# Redesigning a nanobody against a Veillonella LemA family protein

The target is a LemA family protein from Veillonella, possibly a single domain of it: MIDWILNTLWNIKWILLLLFIFNEFSRVLITYNKIQTFTQKIEEARSNISIVLNQKLEIINQFSTVVSQYDEHEKGIQLKISNDYTKTTKDAANALSYIYGVAMAYPELRSDSNYNIFLENISNNERSLTERREMYNKFVKDYNTYITQIPTCILAKLFGYNRENYFNIN

The starting nanobody, numbered sequentially along the chain: QVQLQESGGGLVEAGGSLRLSCLGSGLTSSIYATGWFRQAPGKEREFVASIATSSPITNYADSVKGRFTISRDNAKNTVYLQMSSLKPEDTAVYYCAGYTLLGGKVWGQGTQVTVSS

Every structure and outcome here is a computer prediction, not a laboratory measurement.

## 1. Gly35→Lys

The nanobody's Gly35, in CDR1, only grazed the target's Met104. Changing it to lysine seemed to hurt predicted binding badly. No reliable complex emerged, probably because a long, charged side chain had no room where glycine had been.

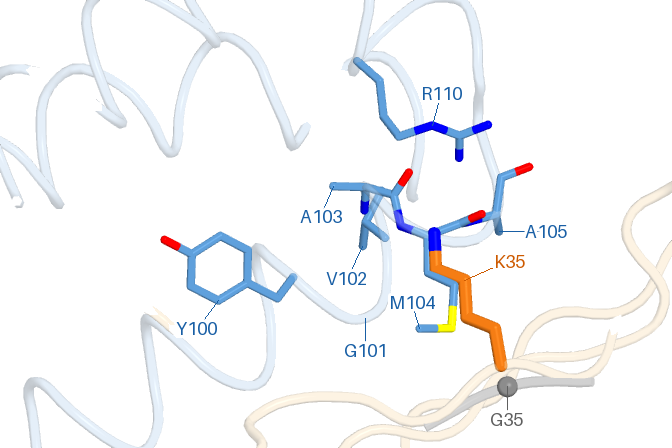
Gly35→Lys laid onto the earlier pose near target Met104, with the old residue in gray, the new one in orange and target residues in blue. Only one of the repeated predictions is pictured each time, with dashes for its possible hydrogen bonds; some don't hold up in repeat predictions, and the text doesn't count them.

## 2. Ser54→Asn

In CDR2, Ser54 hydrogen-bonded to the target's Asn94 and made a backbone hydrogen bond to its Ser97. The asparagine variant's predicted binding was on par with that of the starting design, which stayed in place. Asn54 kept the backbone bond and rested against Asn94 without bonding to it, suggesting that the serine's bond to Asn94 was replaceable.

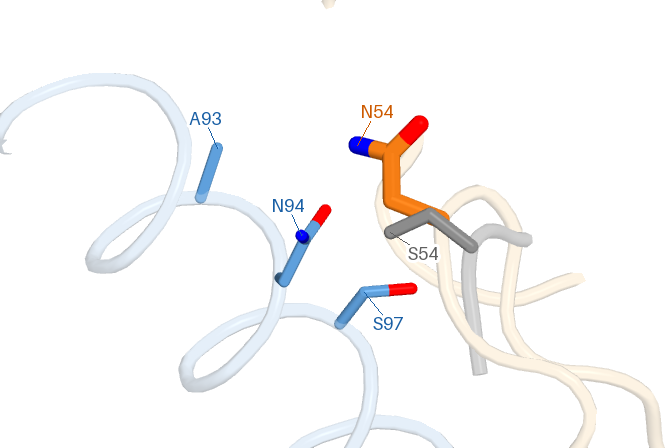
Ser54→Asn with target Ala93, Asn94 and Ser97.

## 3. Thr100→Ile

The nanobody's Thr100, in CDR3, made only glancing contact with the target's Tyr100. Following a change to isoleucine, the target was predicted to be bound less well. The variant had no dependable pose, and so faint an original contact did not explain the loss.

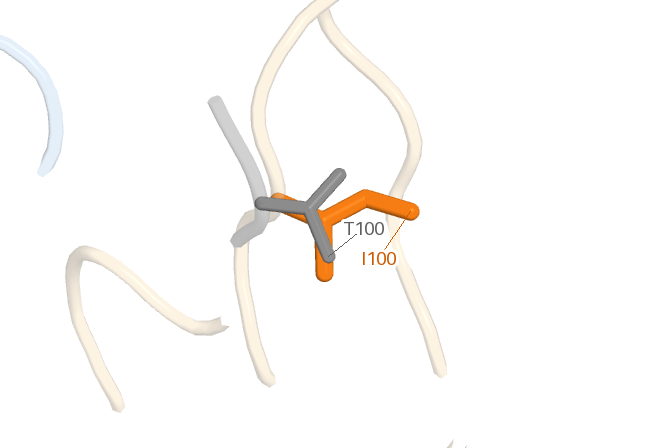
Thr100→Ile, with no target residue close enough to be drawn.

## 4. Gly35→Ile

This candidate returned to Gly35, at the edge of target Met104. With isoleucine installed, the nanobody was modelled as a far inferior binder and could not be placed with confidence. An uncharged side chain fared as poorly as lysine, which pointed to size as the problem.

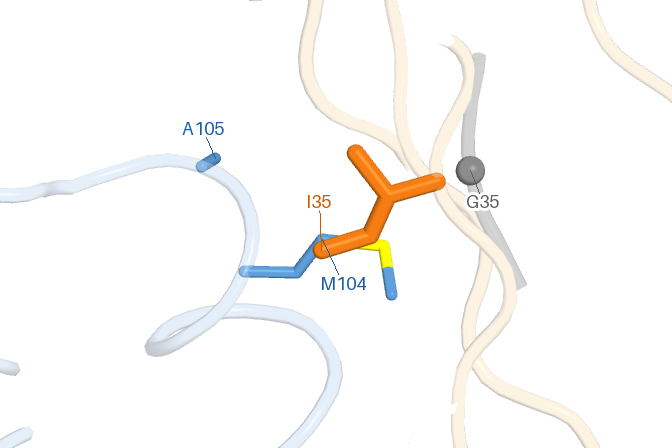
Gly35→Ile laid onto the earlier pose, with target Met104 and Ala105.

## 5. Asn59→His

Asn59 of CDR2 lay against the target's Ala105. The change to histidine seemed to do little to predicted binding and was not kept. His59 retained that contact, reached target Val102 and hydrogen-bonded to target Asp71. These extra contacts brought no clear benefit, perhaps because burying a polar ring has its own cost.

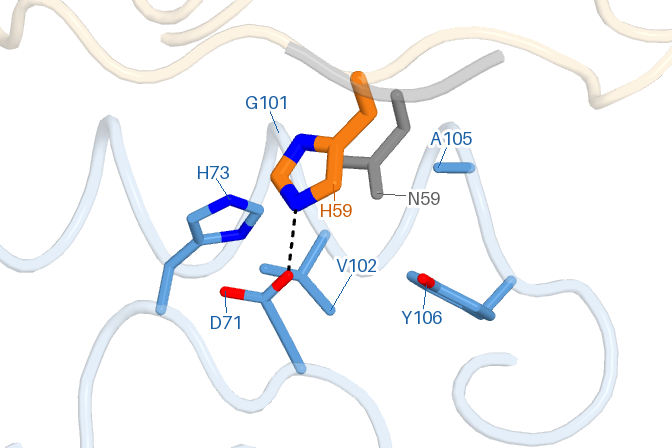
Asn59→His with target Asp71, Val102, Ala105 and Tyr106.

## 6. Leu101→Gly

The nanobody's Leu101, in CDR3, made a backbone hydrogen bond to target Tyr100 and leaned on target Ile122 and Glu126. The glycine variant's computed binding was weaker than that of the best design so far. Glycine barely reached Tyr100, and the other contacts were gone. Its flexibility may have loosened the loop conformation that supported the backbone bond.

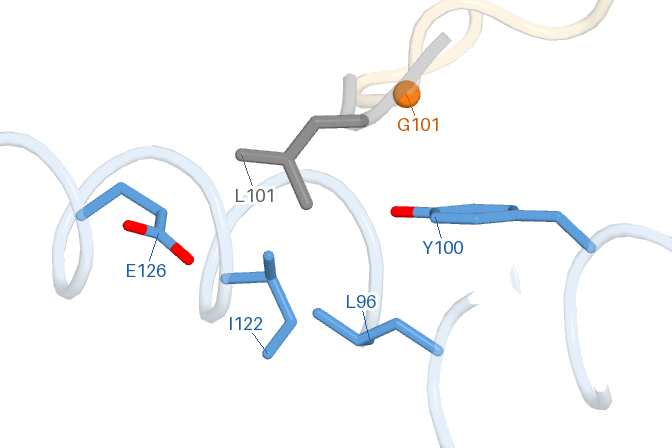
Leu101→Gly with target Leu96, Tyr100, Ile122 and Glu126.

## 7. Tyr32→Gln, Gly35→Tyr, Thr53→Leu and Ser55→Met

The nanobody's Tyr32 covered target Ala93, Leu96, Ser97 and Tyr100, with a backbone hydrogen bond to Ser97. Gly35 brushed target Met104, Thr53 made a backbone bond to Ser97, and Ser55 touched target Tyr98. Following their changes to glutamine, tyrosine, leucine and methionine respectively, the target was expected to be bound far less well.

No convincing pose remained. Blame could not be assigned to one change, although the earlier results made a bulky residue at position 35 a suspect.

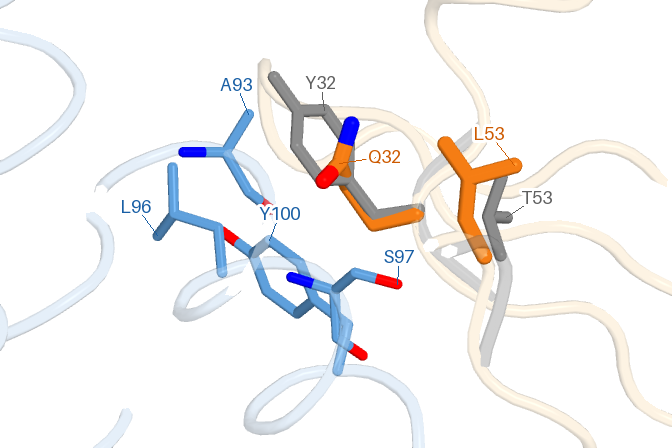
Tyr32→Gln and Thr53→Leu laid onto the earlier pose, with target Ala93, Leu96, Ser97 and Tyr100.

## 8. Ser54→Leu

Ser54, hydrogen-bonded to target Asn94 and Ser97, was changed again. With leucine installed, the nanobody was predicted to be a superior binder, and it became the best design so far.

Leu54 gave up the bond to Asn94 but kept the backbone bond to Ser97, and its side chain settled over Ala93, Asn94 and Ser97. Covering this stretch of helix with a nonpolar group was probably worth more than the polar contacts that serine or asparagine offered.

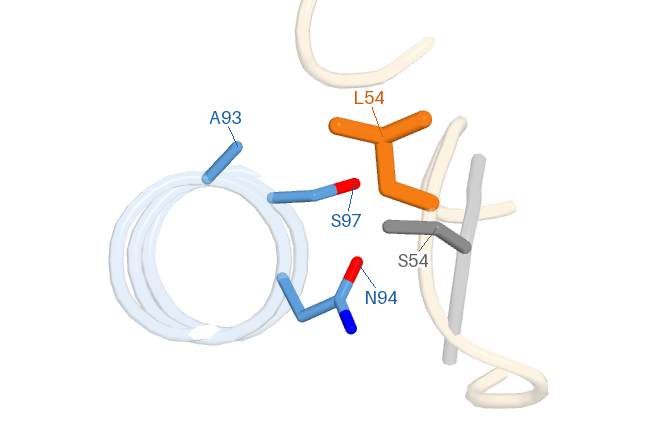
Ser54→Leu with target Ala93, Asn94 and Ser97.

## 9. Tyr32→Thr

On the Leu54 design, this candidate altered only Tyr32, the CDR1 residue spanning target Ala93, Leu96, Ser97 and Tyr100. The change to threonine seemed to do great harm to predicted binding, and the complex became uncertain. Threonine was presumably too short to replace a broad aromatic ring lying across successive turns of the helix.

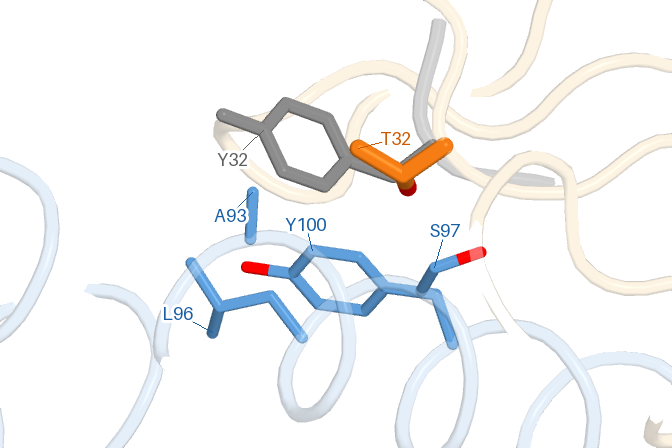
Tyr32→Thr with target Ala93, Leu96, Ser97 and Tyr100.

## 10. Ile31→Leu, Thr53→Ser, Leu54→Ala and Leu101→Gly

The nanobody's Ile31 had no steady target contact. Thr53 and Leu54 made backbone bonds to target Ser97, and Leu54 also covered Ala93 and Asn94. Leu101 engaged target Tyr100, Ile122 and Glu126. With these changed to leucine, serine, alanine and glycine respectively, modelled binding was much weaker than that of the best design so far.

The variant found no trustworthy pose. Leu101→Gly had already hurt alone, and trimming Leu54 likely removed useful packing, but their shares could not be separated.

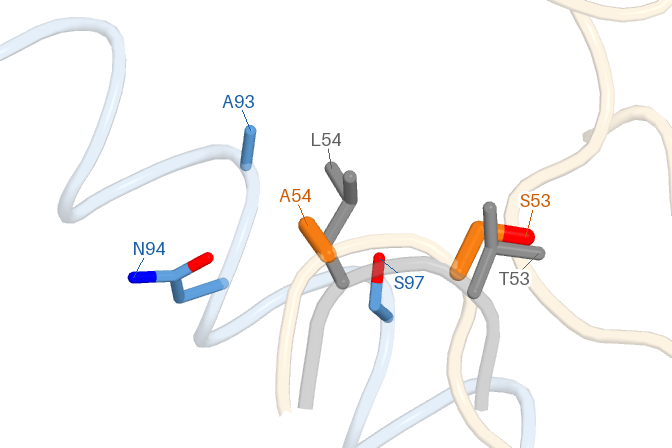
Leu54→Ala and Thr53→Ser with target Ala93, Asn94 and Ser97.

## 11. Gly35→Met

Gly35 still only skimmed target Met104. Following a change to methionine, the target was predicted to be bound much more poorly, with no credible complex. Even a flexible, nonpolar side chain was not accommodated, strengthening the inference that this position had very little space.

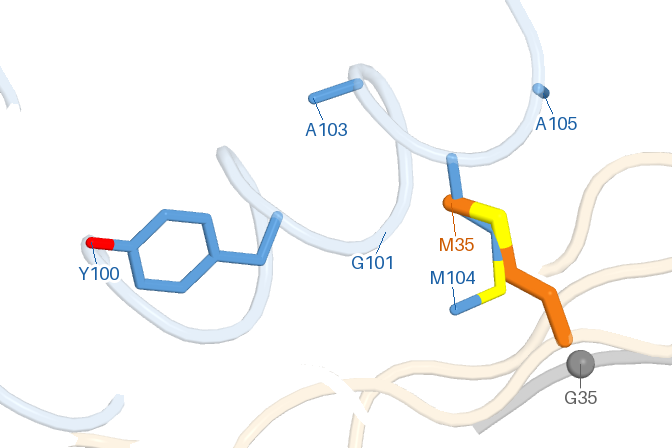
Gly35→Met laid onto the earlier pose, with target Tyr100, Gly101, Ala103, Met104 and Ala105.

## 12. Asn59→Ser

The nanobody's Asn59 sat against target Ala105. With serine installed there, the design was computed to be an inferior binder. Ser59 hardly reached Ala105. Since asparagine and histidine both maintained that contact and performed alike, the position seemed to need a side chain long enough to span the gap.

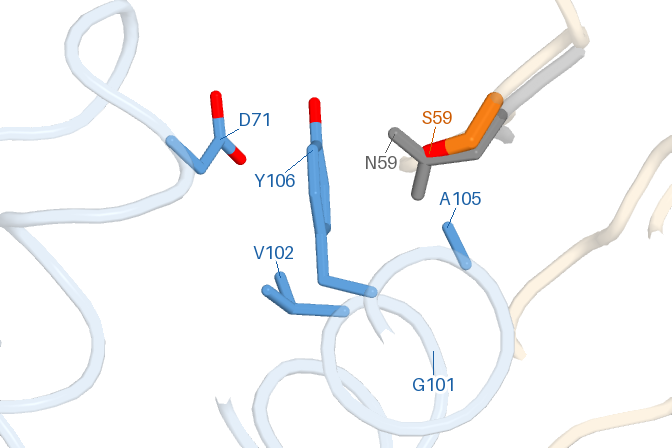
Asn59→Ser with target Asp71, Val102, Ala105 and Tyr106.

## 13. Ser50→Asp

Ser50 of CDR2 hydrogen-bonded to the backbone of target Gly101 and nestled against target Met104. The change to aspartate seemed to damage predicted binding severely, leaving the pose unresolved. A larger, charged group was probably hard to bury so close to the helix and a nonpolar methionine.

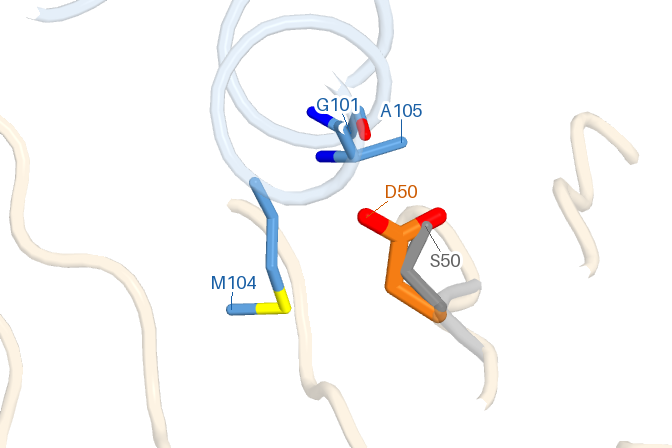
Ser50→Asp laid onto the earlier pose, with target Gly101, Met104 and Ala105.

## 14. Thr53→Arg

The nanobody's Thr53 met the target through a backbone hydrogen bond to Ser97. The arginine variant's predicted binding roughly matched that of the best design so far, and the change was not carried forward. Arg53 kept the same bond and added nothing, suggesting that this side chain pointed away from the interface.

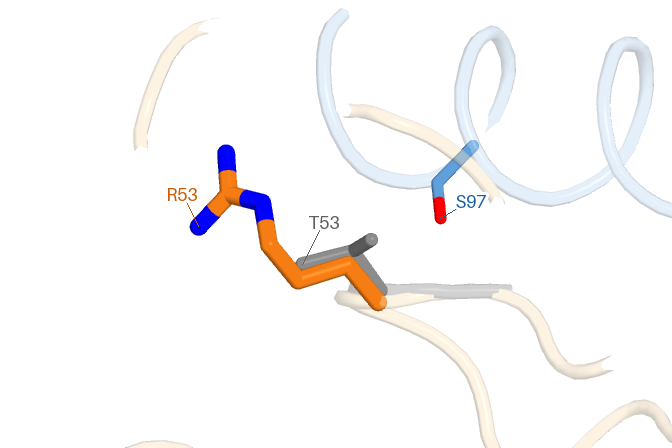
Thr53→Arg with target Ser97.

## 15. Ser50→Asn

This candidate revisited Ser50, tucked against target Gly101 and Met104. Following a change to asparagine, the target was expected to be bound far worse, and no firm pose was found. Asparagine resembles aspartate without the charge, so the likelier obstacle for both was fitting a larger polar group into a tight spot.

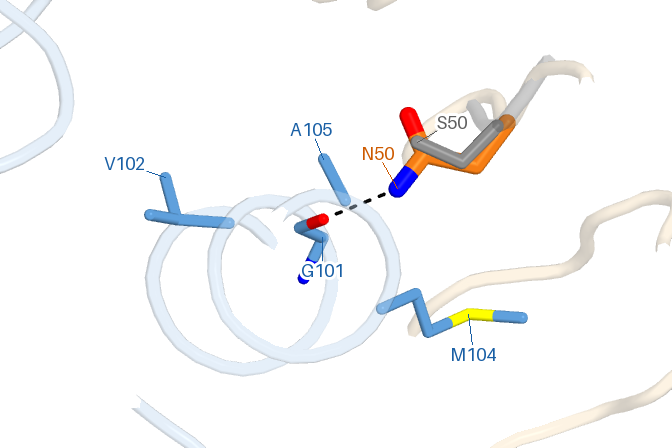
Ser50→Asn with target Gly101, Val102, Met104 and Ala105.

## 16. Leu101→Glu

The nanobody's Leu101 touched target Ile122 and Glu126 and made a backbone bond to target Tyr100. With glutamate installed, the design was predicted to be a better binder and took over as the best design so far.

Glu101 kept only the backbone bond. The nanobody's Leu102 shifted from target Ser123 to Glu126, and its Tyr99 lost a hydrogen bond to target Arg110. These contacts did not explain the gain. Taken with the glycine result, they suggested that the backbone bond mattered more than leucine's packing.

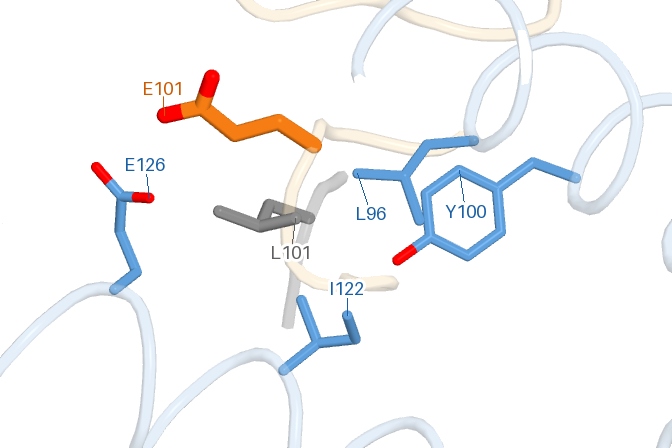
Leu101→Glu with target Leu96, Tyr100, Ile122 and Glu126.

## 17. Ser50→Thr, Thr53→Ile, Ile57→Phe and Ala97→Val

In the design carrying Leu54 and Glu101, Ser50 contacted target Gly101 and Met104, and Thr53 made its backbone bond to target Ser97. Ile57 rested on target His73 and Tyr98, while the nanobody's Ala97 just brushed Met104. Changing them to threonine, isoleucine, phenylalanine and valine respectively seemed to help predicted binding, and the whole set was kept.

Thr50 lost the bond to Gly101 but stayed against Met104, which Val97 now also pressed on. Ile53 preserved the backbone bond. Phe57 left His73 and spread across target Asp71, Tyr98, Gly101 and Val102, while the nanobody's Asn59 gained a hydrogen bond to target Tyr106. Fuller nonpolar packing plausibly drove the gain, though no single change could be credited.

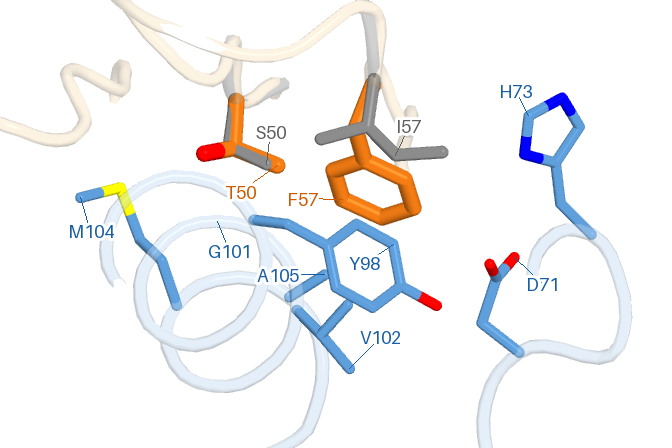
Ile57→Phe and Ser50→Thr with target Asp71, His73, Tyr98, Gly101, Val102 and Met104.

## The final design

The best design overall carried Ser50→Thr, Thr53→Ile, Ser54→Leu, Ile57→Phe, Ala97→Val and Leu101→Glu. Its predicted binding was far better than that of the start, with moderate confidence in the modelled interface.

Its sequence: QVQLQESGGGLVEAGGSLRLSCLGSGLTSSIYATGWFRQAPGKEREFVATIAILSPFTNYADSVKGRFTISRDNAKNTVYLQMSSLKPEDTAVYYCVGYTELGGKVWGQGTQVTVSS

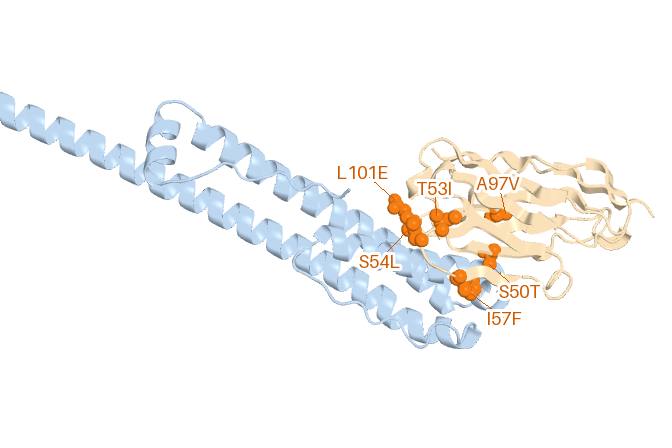
The final complex, with the target in pale blue, the nanobody in pale orange and the changed side chains as orange spheres.

## What this target wants from a binder

The predictions favored close, largely nonpolar coverage of the target helix from Ala93 to Ala105. At one end, they favored an aromatic ring at nanobody position 32 and leucine at 54. At the other, target Met104 was surrounded by the nanobody's Phe37, Phe47, Thr50, Val97 and Tyr99. Phe57 covered the stretch between, although it, Thr50 and Val97 were only tested as part of a group.

Backbone hydrogen bonds also carried the modelled interface, from nanobody positions 32, 53 and 54 to target Ser97, and from 101 and 103 to target Tyr100. Position 53 tolerated quite different side chains, 101 did best with glutamate, and 59 suited asparagine or histidine.

The predictions argued against replacing the nanobody's Gly35 with anything bulky, shrinking Tyr32 or Asn59, or placing isoleucine at 100 or glycine at 101. At position 50 they favored a compact serine or threonine, and disfavored aspartate or asparagine beside the target's Met104.